Client: What is the target, and where does the binder sit on it?

Consultant: It is Gem-associated protein 7 from Caenorhabditis. The site combines a helix near the start of its chain with a strand near the end.

Client: The target sequence is: MSSSNEQEEQNRRAVLRARYLSFLQKAANKPATVEMCEKTKVTATIKAFQLSSDHVIVENLSTPIGVLDRAVLRSSDIVKINLENNNS

The starting minibinder, of 72 residues, is: SNPGNLYIYLPKDDKIEELRDRLAEVAKKDPKEGEKVAKELADAVAKKAGSKEDRKEAEQYAKSLLDFYINN

The predicted pose of the binder on its target:
């Protein structure tokens, strides 16, 4: 009984987390503007959100000093992401 | 299709996480309650942001999440 209730709550939290990650993945493979801490804005194509490890994998990261083909951003450094949802 | 901009709010906040969880639980089975929770979510995100432009982004974020949970 007690372990069943604890398992049910763990399952609930896991399902909710997975559903939210599925929402976040709708942003994948689209050009995005990423606002970092300190109001720094960069553009990139988001490939994956690995929030349990505090990582966001991106490609074509365009910064004022250059373009990186692939980069790993720390999600704690990101304030918000804006996507122009123009794809079909 | 060309839907509007999608804004995603990433900073951690206990109240915002609570509202996201509740939205996921109610959106499909009680869409009217889902709309109320989405408004609360938008208000919570906007309050943390503090500007009029950030409120529009907060509303777009909450609406997009509501629509996603209704359809998935």
């Amino acid at each position: 009984m007690s372990s069943s209730n604890e398992q049910e709550e763990q399952n609930r939290r896991a399902v909710l987390r997975a559903r939210y990650l599925s929402f976040l993945q709708k942003a994948a493979n689209k050009p995005a503007t990423v606002e970092m801490c300190e109001k720094t804005k960069v553009t990139a194509t988001i490939k994956a959100f690995q929030l349990s490890s505090d990582h966001v994998i991106v490609e074509n990261l365009s910064t004022p000093i250059g373009v990186l083909d692939r980069a790993v951003l720390r999600s704690s450094d990101i304030v918000k992401i804006n996507l122009e949802n123009n794809n079909s | 299709s060309n839907p509007g901009n999608l804004y995603i709010y990433l900073p951690k906040d206990d109240k915002i996480e609570e509202l996201r969880d509740r939205l996921a639980e109610v959106a499909k089975k009680d869409p009217k309650e889902g709309e109320k929770v989405a408004k609360e979510l938008a208000d919570a995100v906007a309050k943390k942001a503090g500007s009029k432009e950030d409120r529009k982004e907060a509303e777009q974020y909450a609406k997009s999440l509501l629509d996603f949970y209704i359809n998935n």

How do they meet?

Consultant: The binder's first strand pairs with the target strand around I81 and L83, while its first and third helices lie against the target helix from R12 to K26. Every structure and binding outcome here is a computer prediction, with nothing measured. Each step applies swaps to the current lead, meaning the best binder so far.

Client: Does P3S/K12H/R20I sacrifice binding strength?

Consultant: Yes, a great deal of predicted strength is lost. Binder R20, in the first helix, rests against target Y20, while the loop residues P3 and K12 contribute little contact. The variant has no reliable placement, so the cause is unclear, though branched isoleucine may lack arginine's reach toward that ring.

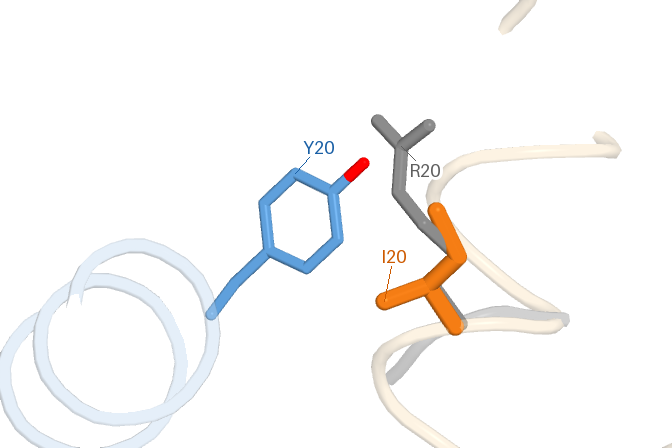
R20I beside target Y20, with the old side chain gray, the new one orange and target residues blue. These views use one predicted model apiece and draw its polar contacts as dashes; the text follows the consensus of the predictions, so the two can differ.

Client: Might E25K/F68L be expected to bind more poorly?

Consultant: Yes, far poorer binding is expected, with no clear docking. Binder E25 forms a salt bridge with target R12, which lysine would repel. F68, in the third helix, covers target S22, F23 and K26, and leucine offers less surface. Either swap could be responsible.

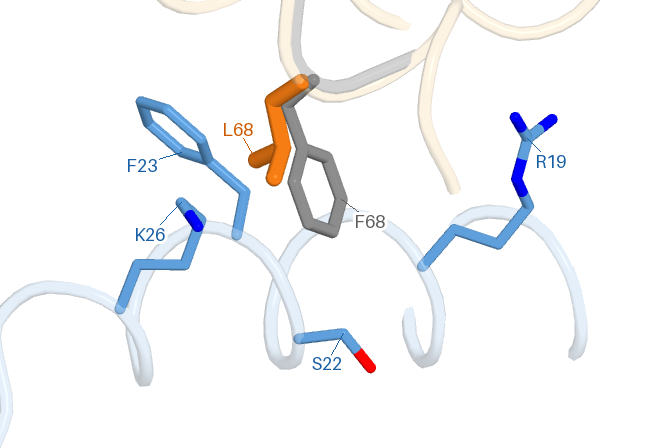
F68L with target R19, S22, F23 and K26.

Client: Is the interaction likely to be reinforced by G4Y/A24K?

Consultant: No, it is predicted to be badly undermined, leaving the binder's position uncertain. Binder G4 only grazes target N85, but its loop may need glycine's flexibility. A24 hydrogen-bonds through its backbone to target R19, so lysine there could bring two positive charges together.

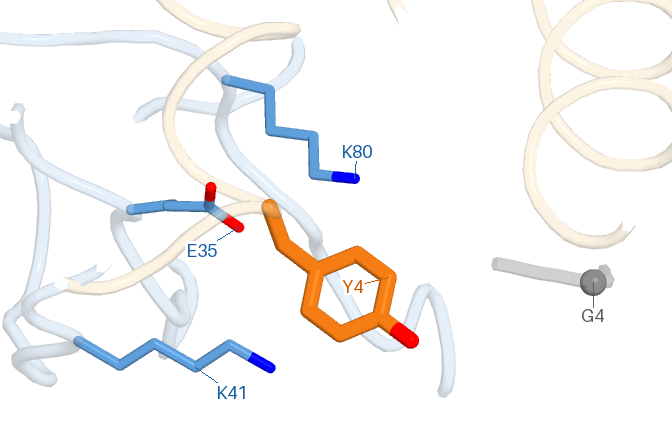
G4Y with target E35, K41 and K80.

Client: What's the binding verdict on D54W/F68Y?

Consultant: Unfavorable: much weaker predicted binding, with no dependable arrangement. Tryptophan cannot keep the salt bridge from binder D54, in the third helix, to target K80. Tyrosine adds a polar hydroxyl to the ring lying against target F23. Their effects cannot be separated.

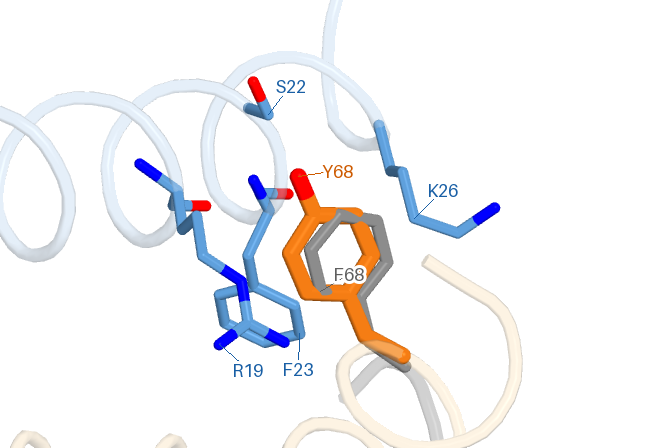
F68Y with target R19, S22, F23 and K26.

Client: Does K12H/S64D cost binding strength?

Consultant: No, predicted strength improves, and this becomes the current lead. Binder K12 has no lasting contact, whereas H12 rests on target S76 and hydrogen-bonds to the backbone of target I78. In the third helix, D64 only brushes target F23, which S64 sits against. Binder N5, Y9 and L10 gain packing, while P11 leaves target V79. Histidine anchoring the loop is a plausible explanation, but neither swap is tested alone.

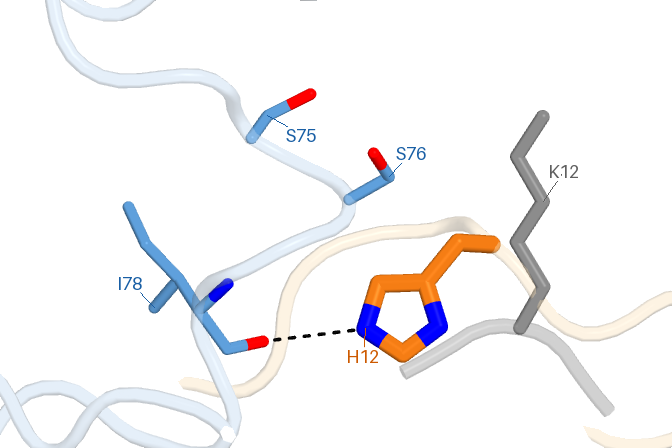
K12H with target S75, S76 and I78.

Client: Should L6I/Y9D/E25F be expected to bind less well?

Consultant: Yes, much less well in the prediction, which finds no settled complex. Binder L6 pairs its backbone with target L83, and its strand neighbor Y9 lies against target K80. The swaps reshape one side chain, remove the other's ring and eliminate E25's charge opposite target R12. Any of these could matter.

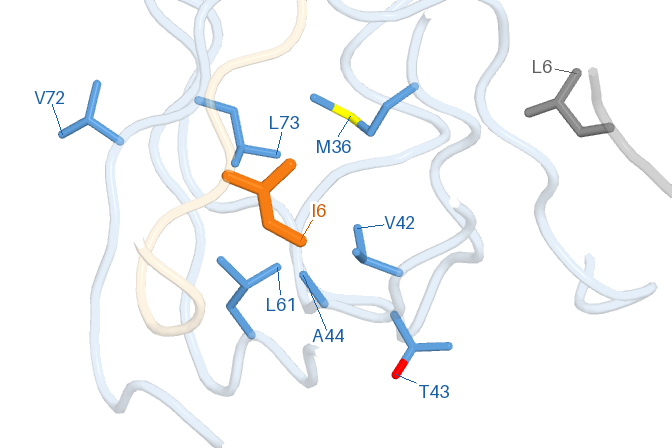
L6I with target M36, V42, L61 and V72.

Client: Is P3S/P11I/K56E likely to reinforce the interaction?

Consultant: Yes, reinforcement is predicted, and all three swaps join the current lead. In the loop after the binder strand, P11 touches target L51, whereas I11 lies on target V79. Neighboring L10 regains a backbone hydrogen bond to that valine, while leaving target S75. Replacing rigid proline with strand-friendly isoleucine may ease the pairing. Binder positions 3 and 56 make no lasting contact before or after, though indirect help is possible.

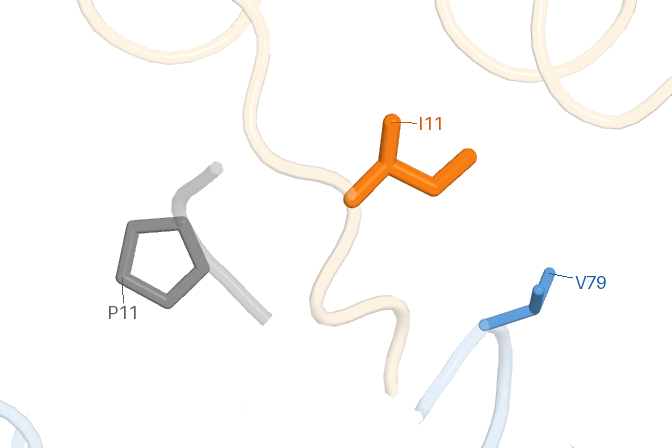
P11I beside target V79.

Client: What's the verdict on N5D/L6F/R20H?

Consultant: Indifferent: no real change in predicted binding, so the current lead stays. In the binder strand, F6 keeps leucine's contacts and adds target F23. D5 trades a hydrogen bond to target N82 for one to the backbone of target N85, but sits near the like charge of target E84. H20 still meets target Y20. Binder I8, L10 and F68 each lose some packing, so gains and losses may cancel.

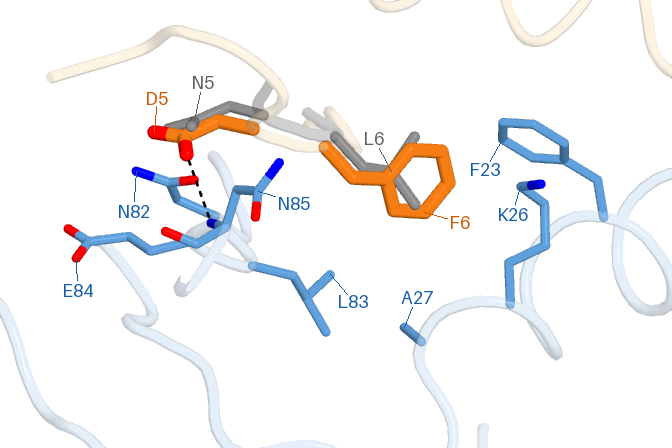
L6F and N5D with target F23, K26, N82, L83, E84 and N85.

Client: Does G4K/D21Q/Y69D give up binding strength?

Consultant: Yes, predicted strength falls sharply, and no convincing fit remains. Binder D21 rests on target L16, and Y69, in the third helix, on target R19. Aspartate might attract arginine, but it cannot offer a broad ring to lie against. Losing the loop glycine is also a suspect again.

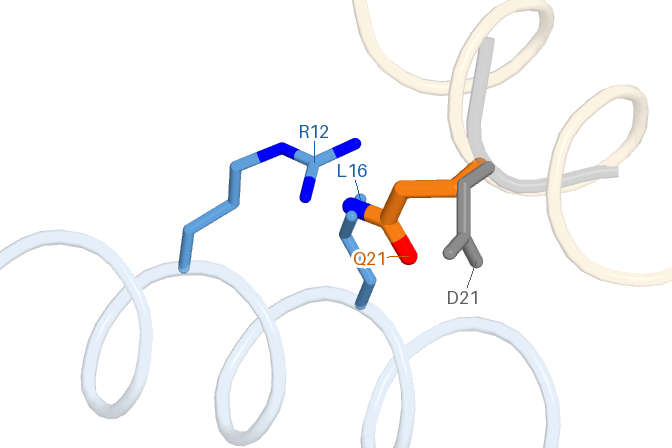
D21Q with target R12 and L16.

Client: Might L6E/R20I bind more poorly?

Consultant: Yes, far poorer binding is expected, without a trustworthy placement. Binder L6 nestles against target L83 and K26. Glutamate could complement the lysine, but may be costly beside the leucine. R20I appears in a second large loss, though again with company.

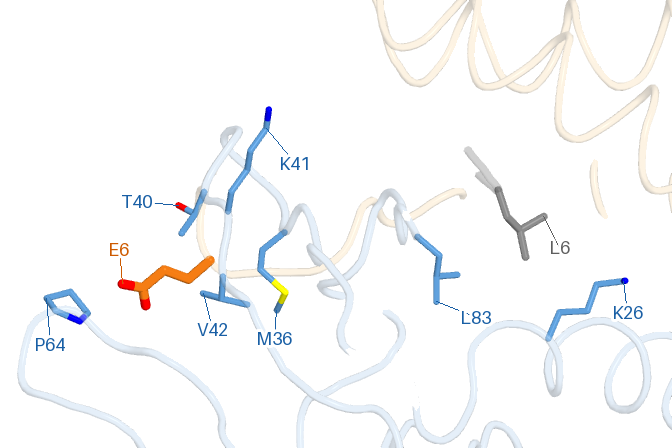
L6E with target K26, M36, V42 and L83.

Client: Is the interaction likely to gain from N5H/I8V/Y61R?

Consultant: No, it is predicted to suffer heavily. Binder V8 keeps the backbone bond to target I81 but loses isoleucine's contact with target F23 and L24. In the third helix, R61 loses both tyrosine's hydrogen bond to target Y20 and its packing against target F23. H5 drops the bond to target N82. Thinner cover of the hydrophobic patch probably contributes.

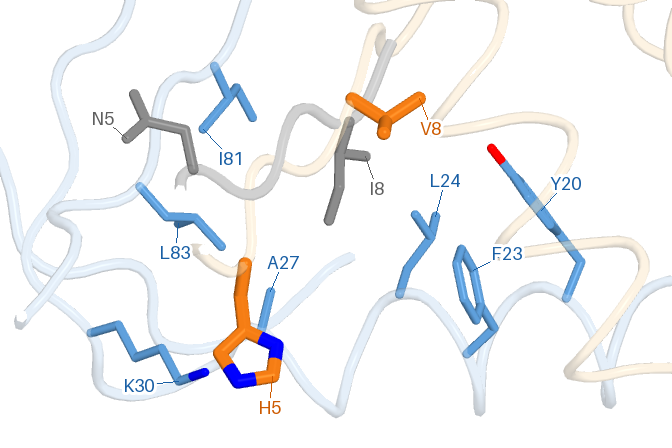
I8V and N5H with target Y20, F23, L24, I81 and L83.

Client: How does binding fare with D21E/D54N?

Consultant: No real change is predicted, and the swaps are not kept. The longer binder E21 still touches target L16, and now reaches target R13 and forms a salt bridge with target R12. N54 holds target K80 by a hydrogen bond instead of a salt bridge. One charge pair may offset the other.

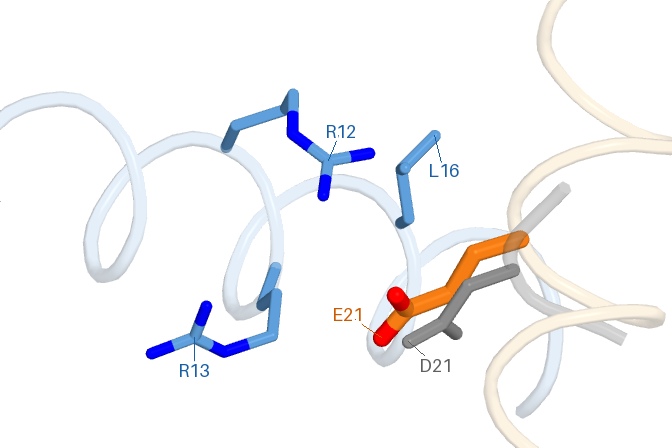
D21E with target R12, R13 and L16.

Client: Does Y9L/E25Y/Y69L sacrifice strength?

Consultant: Yes, the computed loss is large. Binder L9 keeps target K80, but loses contact with target V79 and the backbone's bond to target Y20. Y25 gives up the salt bridge to target R12 and scarcely reaches target L16. L69 still meets target R19, which suggests the other two swaps matter more.

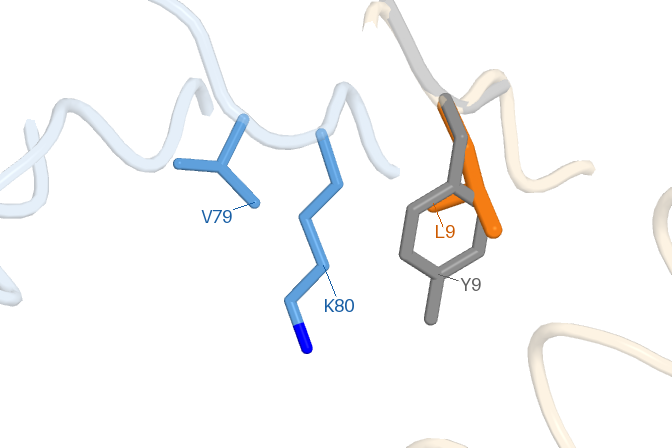
Y9L with target V79 and K80.

Client: Would you expect poorer binding from L6Y/A24L/E25I?

Consultant: Yes, poorer binding is expected, though the drop is less severe. Binder Y6 retains leucine's contacts, and L24 exchanges a backbone hydrogen bond for packing against target L16 and R19. I25 has no lasting contact, so the missing salt bridge to target R12 is again a plausible cause.

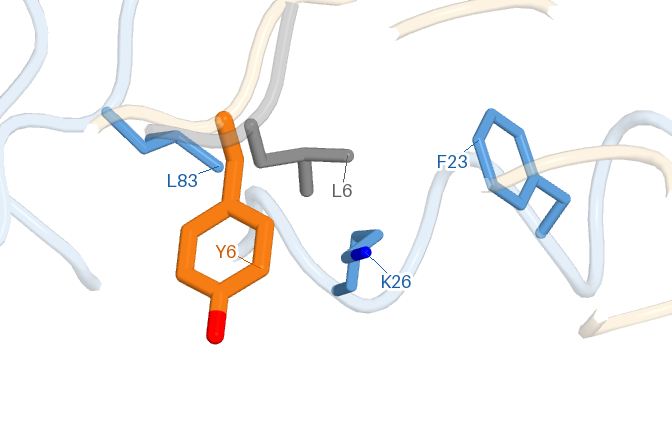
L6Y with target F23, K26 and L83.

Client: Is N5K/R20E/Y61L likely to strengthen the interaction?

Consultant: No, it is predicted to weaken greatly, with no well-defined complex. Binder R20 and Y61 both engage target Y20, and N5 bonds to target N82. Leucine lacks tyrosine's ring and hydroxyl, and glutamate reverses the charge at position 20, so the grip around target Y20 may fail.

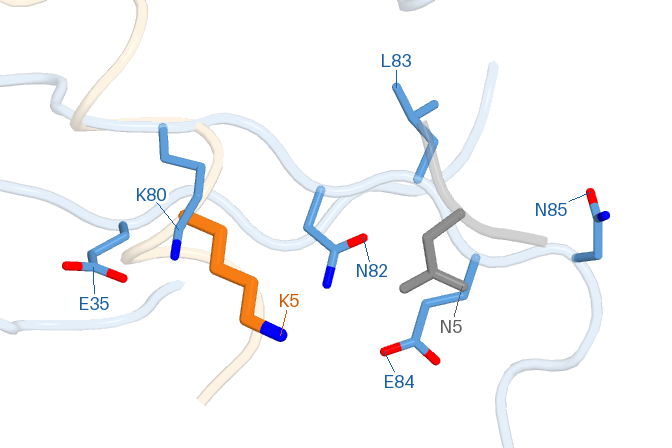
N5K with target N82, L83, E84 and N85.

Client: What's the binding verdict on L10P/F68Y?

Consultant: Unfavorable: far weaker modelled binding and an unresolved position. Binder L10 touches target L24, I78 and I81 and pairs with the backbone of target V79. Proline has no amide hydrogen and restricts the chain, which could disrupt that pairing. F68Y may share the blame, as this is its second large loss.

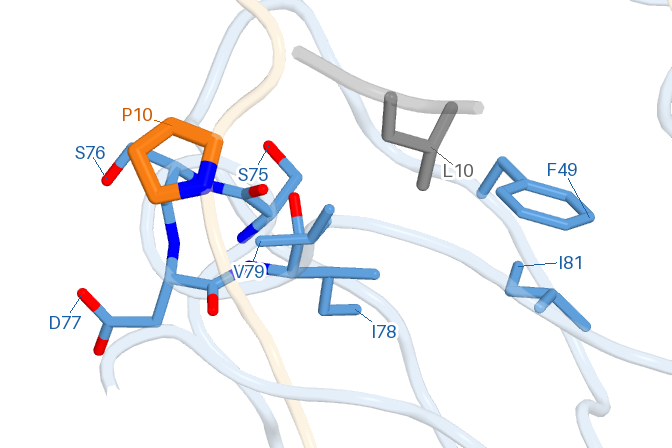
L10P with target F49, I78, V79 and I81.

Client: Does I8L/I11A cost any strength?

Consultant: Yes, a lot is predicted to go, along with any reliable docking. Binder I8 fits against target F23 and L24. Leucine is the same size but branches differently, so shape may matter here. Alanine also removes most of the side chain with which I11 covers target V79.

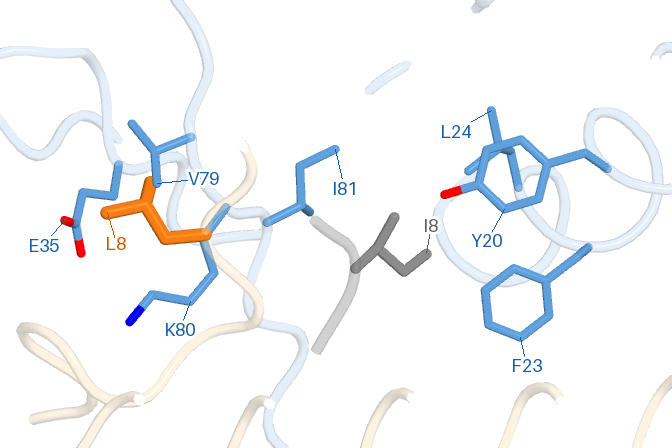
I8L with target Y20, F23, L24 and I81.

Client: Might Y7I/D64E bind the target more poorly?

Consultant: Yes, poorer binding is expected. In the binder strand, I7 touches target N82 as tyrosine does, and E64 makes fuller contact with target F23 than aspartate. Binder F68 loses target K26, but that also happens with the neutral N5D/L6F/R20H, so the contacts do not really explain this result.

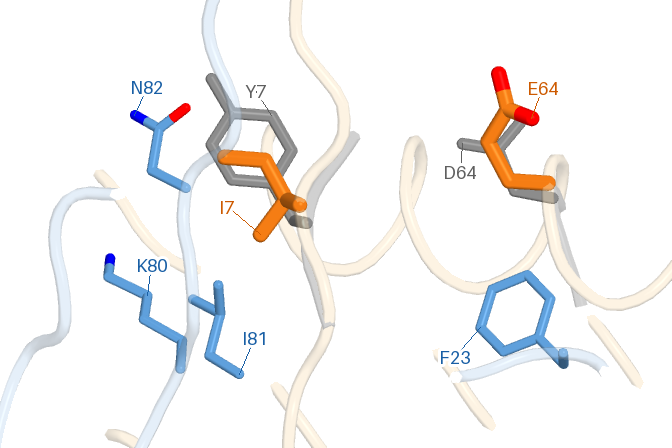
Y7I and D64E with target F23, K80, I81 and N82.

Client: Which design comes out best overall?

Consultant: The one carrying P3S/P11I/K12H/K56E/S64D. Its predicted binding is far better than the starting design's, and its interface is modelled with confidence. Its sequence is: SNSGNLYIYLIHDDKIEELRDRLAEVAKKDPKEGEKVAKELADAVAKKAGSKEDREEAEQYAKDLLDFYINN

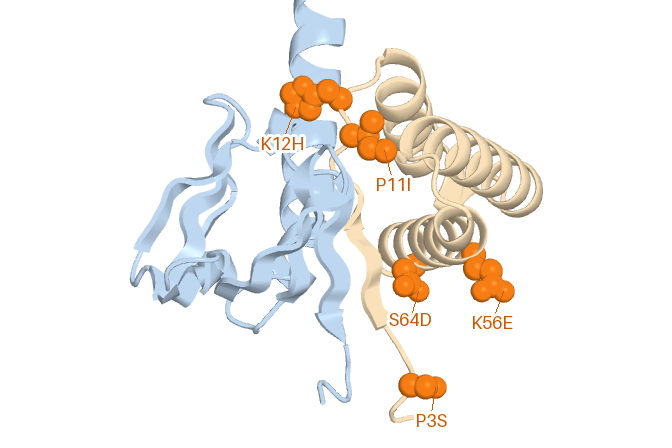
The whole final complex, with the target pale blue, the binder pale orange and side chains that differ from the start as orange spheres.

Client: So what does this target want from a binder?

Consultant: Since the swaps come in groups, each position's role is an inference. The predictions favor a strand whose backbone at binder positions 6, 8 and 10 pairs with target L83, I81 and V79. It should carry hydrophobic side chains: isoleucine at 8, leucine at 10, and leucine at 6, where phenylalanine also seems tolerated. Binder Y9 and I11 cover target V79, and H12 reaches target S76.

On the helices, they favor binder Y61, L65 and F68 around target Y20 and F23, arginine or perhaps histidine at 20 against target Y20, and Y69 against target R19. Acidic side chains suit the flanking positive charges, with binder E25 facing target R12, and binder D54 and E57 facing target K80, although asparagine may serve at 54.

The predictions argue against proline at binder position 10, acidic residues at 6 or 9, reshaping I8, replacing G4, Y61 or F68, and removing the negative charge at 25.